Client: What surface of this peptidyl-prolyl cis-trans isomerase does the antibody Fv cover?

Target: MSNELQVVDIQPGNGKEVVKGALITTQYNGFLEDGTKFDSSYDRGRPFQCVIGTGRVIKGWDQGLMGMKVGGKRKLFVPAHLAYGDRQIGAHIKPNSNLIFEIELLEVLTRDD

Starting Fv: VH: QVQLVQSGAEVKKPGASVKVSCKASGYTFTDQDIHWVRQAPGQGLEWMGYIDPGEGYTNYHQNFKDRVTMTRDTSISTAYMELSRLRSDDTAVYYCARRGAPLQPNDEDIPWGQGTTVTVSS VL: DIVMSQSPSSLSASVGDRVTITCKSSQSIYDSNFDKNFLAWYQQKPGKSPKLLIYWASTRASGVPDRFSGSGSGTDFTLTISSLQPEDFATYYCQQSRSGYTFGQGTKLEIK

Predicted structure:
Amino acid sequence: MSNELQVVDIQPGNGKEVVKGALITTQYNGFLEDGTKFDSSYDRGRPFQCVIGTGRVIKGWDQGLMGMKVGGKRKLFVPAHLAYGDRQIGAHIKPNSNLIFEIELLEVLTRDD
Amino acid sequence: QVQLVQSGAEVKKPGASVKVSCKASGYTFTDQDIHWVRQAPGQGLEWMGYIDPGEGYTNYHQNFKDRVTMTRDTSISTAYMELSRLRSDDTAVYYCARRGAPLQPNDEDIPWGQGTTVTVSS
Amino acid sequence: DIVMSQSPSSLSASVGDRVTITCKSSQSIYDSNFDKNFLAWYQQKPGKSPKLLIYWASTRASGVPDRFSGSGSGTDFTLTISSLQPEDFATYYCQQSRSGYTFGQGTKLEIK
């Protein structure tokens, strides 16, 4: 896997655009390079919501989801230095793991102006 | 609002075990880690370990790994910490605290339980 | 283990004073993957659970008064209380979360 974040739009969205500080709602699958699924909002039975672009999620998400529009689907190839680096995360993510995410954007909420 | 409510005080003899419970409410229990921290009388905070309640994965501090067991019951949103082969220097207040998981970090909000006093005496 | 050393162990001060508490880690707790220093400060009053004051070394938790500030990076960190109030007399702990979750030994802040 490349040492750079790779962003592939699977399906463009037509709704609100992700901007820094937005509260976004997603569905995702997360995989190791060998195809092992280590996490999934589908398996948890609920969408995942986070504030984007502010360091509350891994850098690969903060960088890779910027500009995505609601209704879109994106695949991210996230090198370890934009993921968890040398940390062990749960049972599956070993130190220096590169990660693959499939992400569908359901909602973007921004501050009411 | 997030709450962590712990079981009541315990008095134990040396050599016994104690199991402290921590019932979570106000959030999805399986999304975030439960940490256990103790504090002996007049002493500082000592981190013991955590459990990821989703998969049951645990990570124990070296000092406790051969005597501590952390478990959970997801059906009642409750985490447990069991410490075996108790010694008098295990007398402490035992706290649970919630910390965020890596993809779902929550470093800005770390609610604590009220603490459970465990007294180990002959 | 990353060892966290706080200084001083205790201090006495008056309402209105500016106080500074330091915390030093045995190795860097800066994480380049998040671009954060994984350092938290807690306040604990007698008989109560700790309360989070500062996370990521310098970010105040919600509801924490502006007089509390955190600074530092790498291995050297500081908690500053700019004007002590009566409710600030407590014990303060730092905690690293870069590798493990070790606490400093605490700093007891007493009223003079």

Consultant: It covers a hydrophobic patch including Tyr28, Phe48 and Trp61, plus neighbouring loops bearing Arg46, Arg56 and Asp86. Target residues have no prefix, H: and L: mark the heavy and light chains, and numbering is sequential along each. All structures and outcomes here come from computation rather than experiment.

Client: What does the first round, H:Pro102Tyr, do?

Consultant: It is predicted to be tolerated. This CDR-H3 proline rests against Ile89; tyrosine also reaches Phe38, Asp39 and Ile93, and its backbone hydrogen-bonds to Tyr84. The extra contacts bring no clear gain, so the start remains the parent sequence.

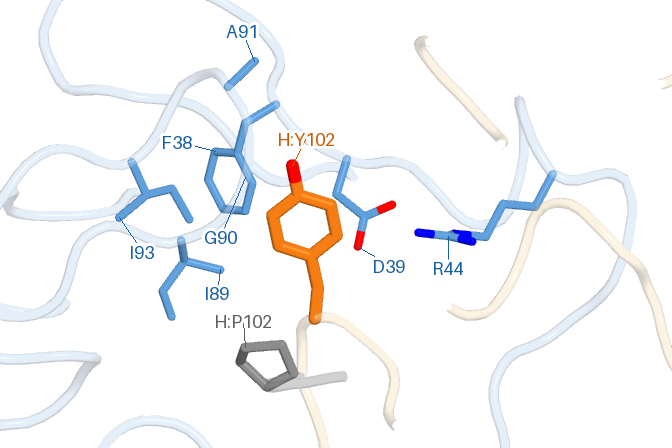
H:Pro102Tyr near Phe38, Asp39 and Ile89, with the old side chain gray, the new one orange and target residues blue. Only one of the repeated predictions is pictured each time, with dashes for its possible hydrogen bonds; only those that persist from model to model count as bonds in the text.

Client: And L:Asp35Trp?

Consultant: The predicted effect is negative. This CDR-L1 aspartate only grazes Lys59, and tryptophan cannot be placed reliably, so the cause is unclear.

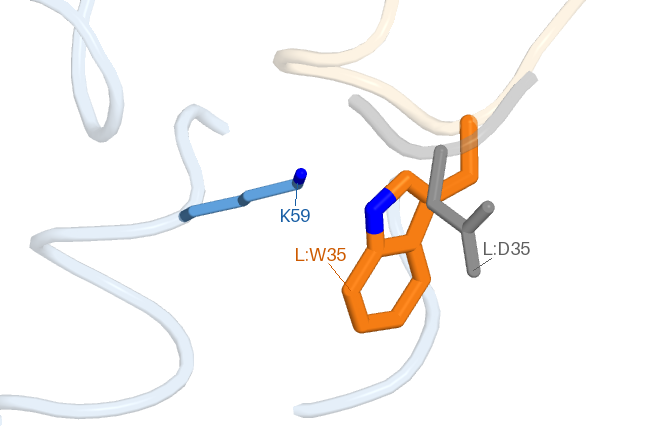
L:Asp35Trp beside Lys59.

Client: How about H:Asp31Gly?

Consultant: That is predicted to be helpful, and it enters the parent sequence. CDR-H1 gives up a salt bridge with Arg46, and glycine merely brushes Arg44. Elsewhere, H:Glu108 and L:Trp56 gain packing against Arg56, so the benefit may come from the interface resettling.

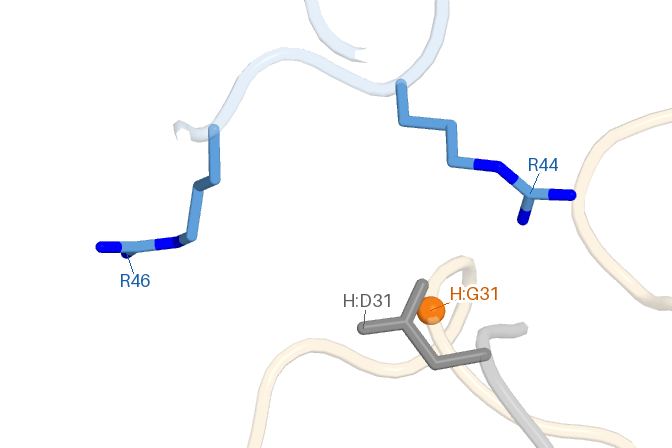
H:Asp31Gly with Arg44 and Arg46.

Client: What happens with H:Leu103Phe + L:Asn33Leu?

Consultant: The pair is predicted to be severely damaging. H:Leu103 in CDR-H3 nestles among Tyr28, Phe48, Trp61 and Phe101. L:Asn33 in CDR-L1 hydrogen-bonds to the His81 backbone and lies against Ala83 and Tyr84. Neither replacement has a dependable modelled position, and this round cannot apportion the blame.

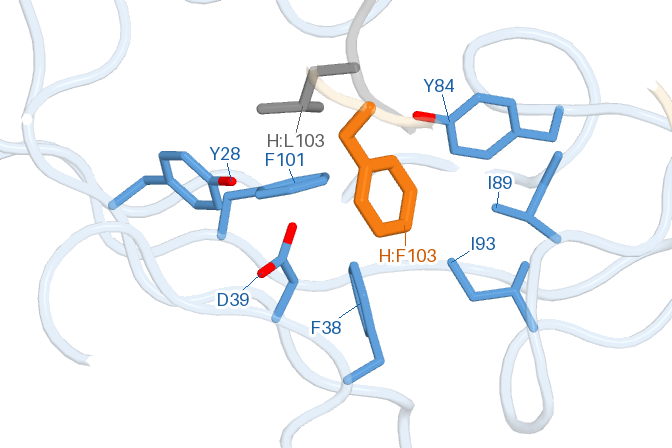
H:Leu103Phe near Tyr28, Tyr84 and Phe101.

Client: And L:Asn33Tyr alone?

Consultant: Its predicted effect is strongly negative. Where the tyrosine sits is uncertain, but its ring may be too large for the spot where asparagine's small amide meets the His81 backbone.

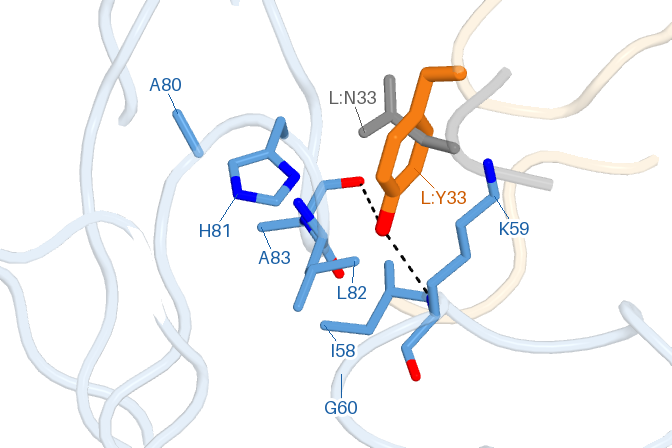
L:Asn33Tyr near Ala80, His81 and Ala83.

Client: What about H:Pro102Leu + L:Asp31Ser?

Consultant: Together they are predicted to be very harmful. In the parent sequence, the proline touches Ile89 and its backbone bonds to Tyr84, while L:Asp31 in CDR-L1 forms a salt bridge with Arg87. Neither new residue is placed with confidence. Losing proline's rigidity, the charge pair or both could be responsible.

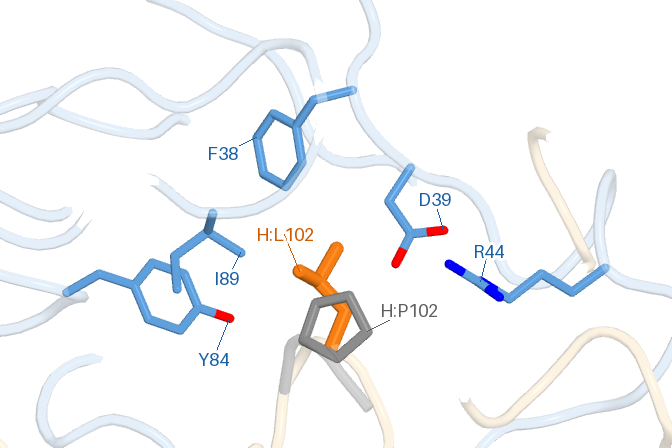
H:Pro102Leu near Tyr84 and Ile89.

Client: How does H:Glu55Tyr fare?

Consultant: It is predicted to be highly advantageous and joins the parent sequence. The CDR-H2 glutamate hardly reaches Ala91 and His92. Tyrosine lies against Asp39, Asp43 and Arg44, hydrogen-bonding to Asp43 and the Ser40 backbone. A neutral ring tipped with a hydroxyl plausibly suits this patch, offering packing and polar bonds without repelling the aspartates.

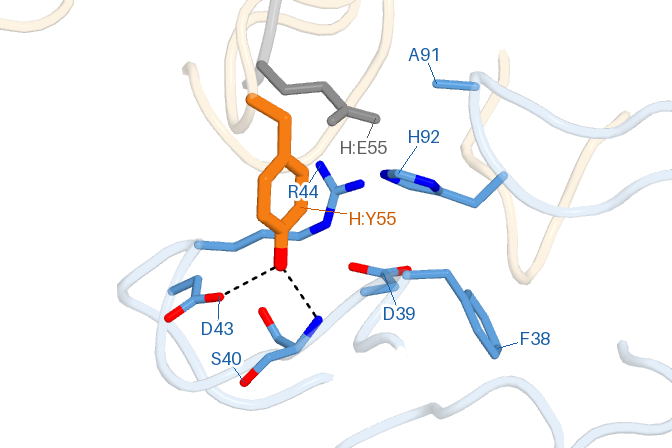
H:Glu55Tyr with Asp39, Ser40, Asp43 and Arg44.

Client: What if that position takes H:Tyr55Arg?

Consultant: The change is predicted to be harmful. Arginine forms a salt bridge with Asp43 and bonds to the Lys37 backbone, but loses the Ser40 bond and approaches Lys37's positive charge. Elsewhere, H:Asp33 pairs with Arg44, H:Asp52 nears the like-charged Asp39, and some packing against Phe101 and Tyr84 disappears. The losses apparently outweigh the gains.

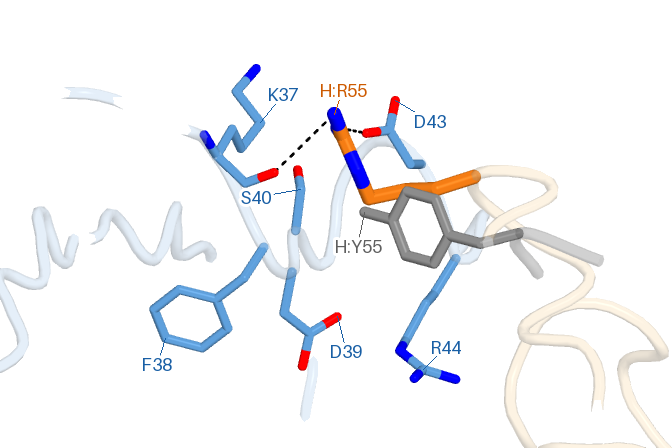
H:Tyr55Arg near Lys37, Asp39 and Asp43.

Client: And H:Tyr55Asn?

Consultant: Here the predicted effect is negative. Asparagine only skims Phe38 and Asp43, with the same shifts elsewhere as arginine. It seems too short to reproduce tyrosine's packing and hydrogen bonds.

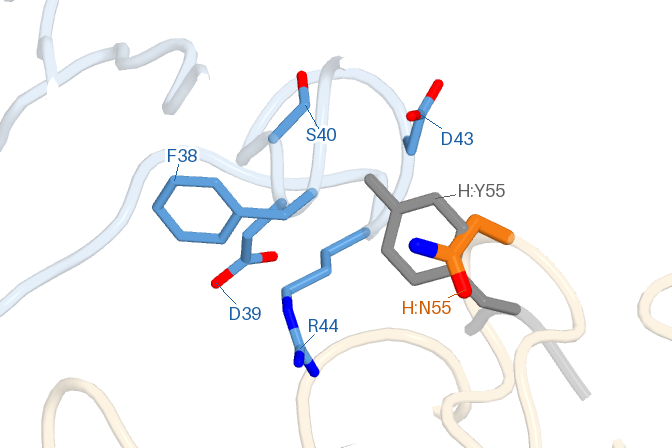
H:Tyr55Asn near Phe38 and Asp43.

Client: What does L:Asn33Ile do?

Consultant: It is predicted to be damaging. Isoleucine contacts His81, Ala83, Tyr84 and Gly85, but its side chain cannot make the His81 hydrogen bond. L:Phe34 also loses its packing against Tyr84, and L:Ser97 its backbone bond to Arg87. Alongside the tyrosine result, this suggests the site prefers a compact polar group.

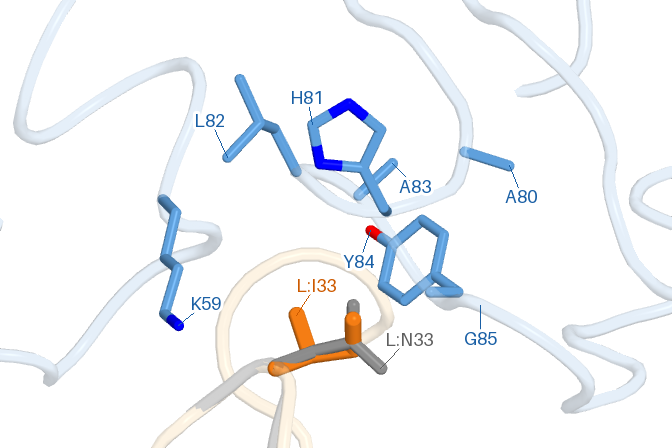
L:Asn33Ile with His81, Ala83, Tyr84 and Gly85.

Client: How about H:Tyr55Asp?

Consultant: That change is predicted to be harmful. Tyrosine's contacts vanish, and aspartate finds no lasting partner. A short acid is probably a poor match for Asp39 and Asp43.

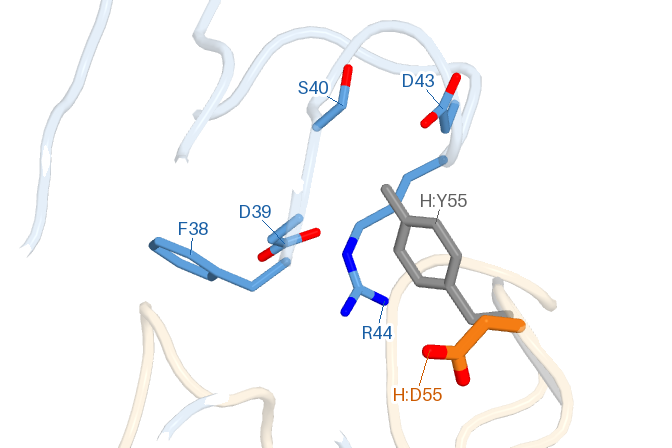
H:Tyr55Asp near Asp39, Ser40 and Asp43.

Client: And H:Gly54Ala + H:Asn106Glu?

Consultant: The pair is predicted to be advantageous, and both enter the parent sequence. In CDR-H2, alanine presses against Arg44, which glycine only grazes. In CDR-H3, glutamate just reaches Arg56, whereas asparagine has no stable contact. H:Leu103 adds packing with Ile58, H:Gln104 with Arg56, and the H:Gly31 backbone bonds to Arg46. However, H:Tyr55 leaves Arg44 and H:Glu108 loses its salt bridge with Arg56. Neither change can be credited alone.

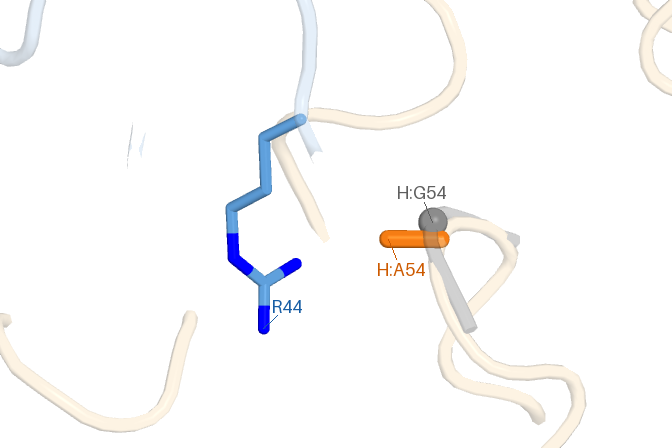
H:Gly54Ala beside Arg44.

Client: What comes of H:Tyr55Leu?

Consultant: The predicted effect is strongly negative. Leucine makes only glancing contact with Phe38, Asp39 and Asp43, forfeiting both hydrogen bonds, and the bond between H:Gly31 and Arg46 goes too. Hydrophobic bulk alone appears insufficient.

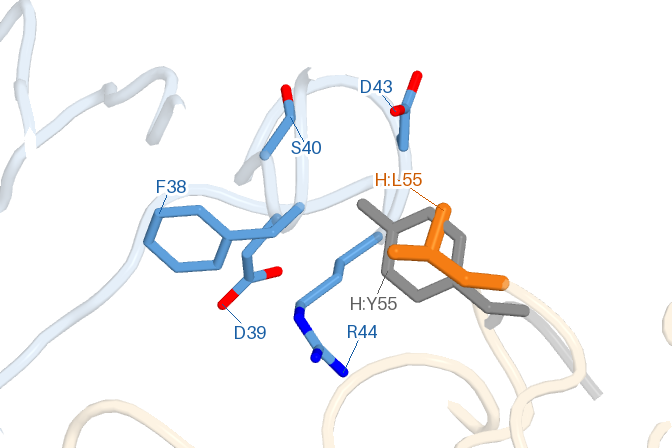
H:Tyr55Leu near Phe38, Asp39 and Asp43.

Client: And L:Phe38Glu?

Consultant: It is predicted to be harmless. This CDR-L1 phenylalanine scarcely meets Arg87, whereas glutamate forms a salt bridge with it, and L:Asp35 gains another with Lys59. The cost of taking charges out of water may cancel the benefit. The parent sequence keeps phenylalanine.

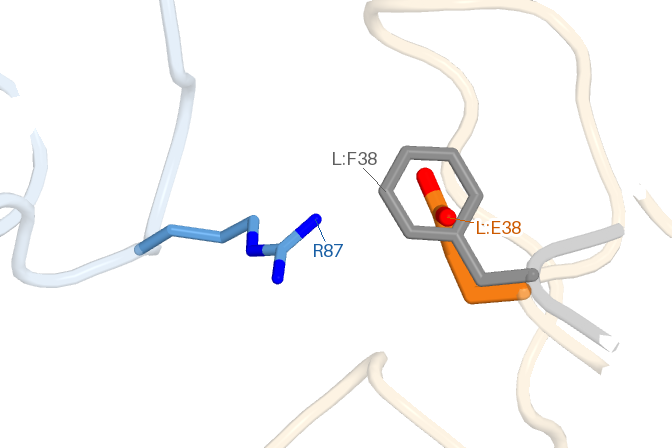
L:Phe38Glu beside Arg87.

Client: What about H:Tyr55Gln + L:Ser32Arg?

Consultant: This combination is predicted to be damaging. Glutamine trades tyrosine's contacts with Asp39, Ser40 and Asp43 for a hydrogen bond to the Phe38 backbone. In CDR-L1, arginine retains serine's backbone bond to Lys59. Earlier rounds point to the lost tyrosine, though this one cannot separate the changes.

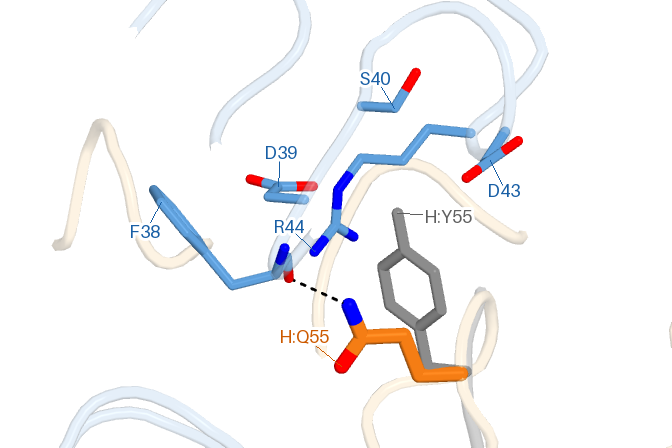
H:Tyr55Gln near Phe38, Ser40 and Asp43.

Client: Which design comes out best overall?

Consultant: The one carrying H:Asp31Gly + H:Gly54Ala + H:Glu55Tyr + H:Asn106Glu, a set predicted to be highly advantageous over the start.

Its sequence: VH: QVQLVQSGAEVKKPGASVKVSCKASGYTFTGQDIHWVRQAPGQGLEWMGYIDPAYGYTNYHQNFKDRVTMTRDTSISTAYMELSRLRSDDTAVYYCARRGAPLQPEDEDIPWGQGTTVTVSS VL: DIVMSQSPSSLSASVGDRVTITCKSSQSIYDSNFDKNFLAWYQQKPGKSPKLLIYWASTRASGVPDRFSGSGSGTDFTLTISSLQPEDFATYYCQQSRSGYTFGQGTKLEIK

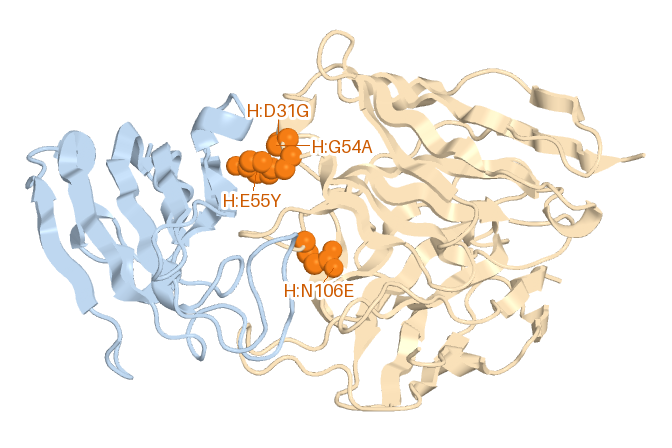
The whole final complex, with the target pale blue, the binder pale orange and side chains that differ from the start as orange spheres.

Client: So what does this target want from a binder?

Consultant: The predictions favor tyrosine at H:55, where ring and hydroxyl engage Asp39, Ser40 and Asp43, and asparagine at L:33, whose amide meets the His81 backbone. They also favor glycine over aspartate at H:31, and H:Ala54 together with H:Glu106. In the model, hydrophobic H:Leu103 and L:Phe34 cover the nonpolar patch, while L:Asp31, L:Arg98 and H:Asp52 pair with the opposite charges of Arg87, Asp86 and Arg44, although no round isolates their contributions.

The predictions argue against charged, amide or leucine side chains at H:55, bulkier or nonpolar ones at L:33, and tryptophan at L:35. Extra contacts alone, as at H:102 and L:38, need not improve predicted binding.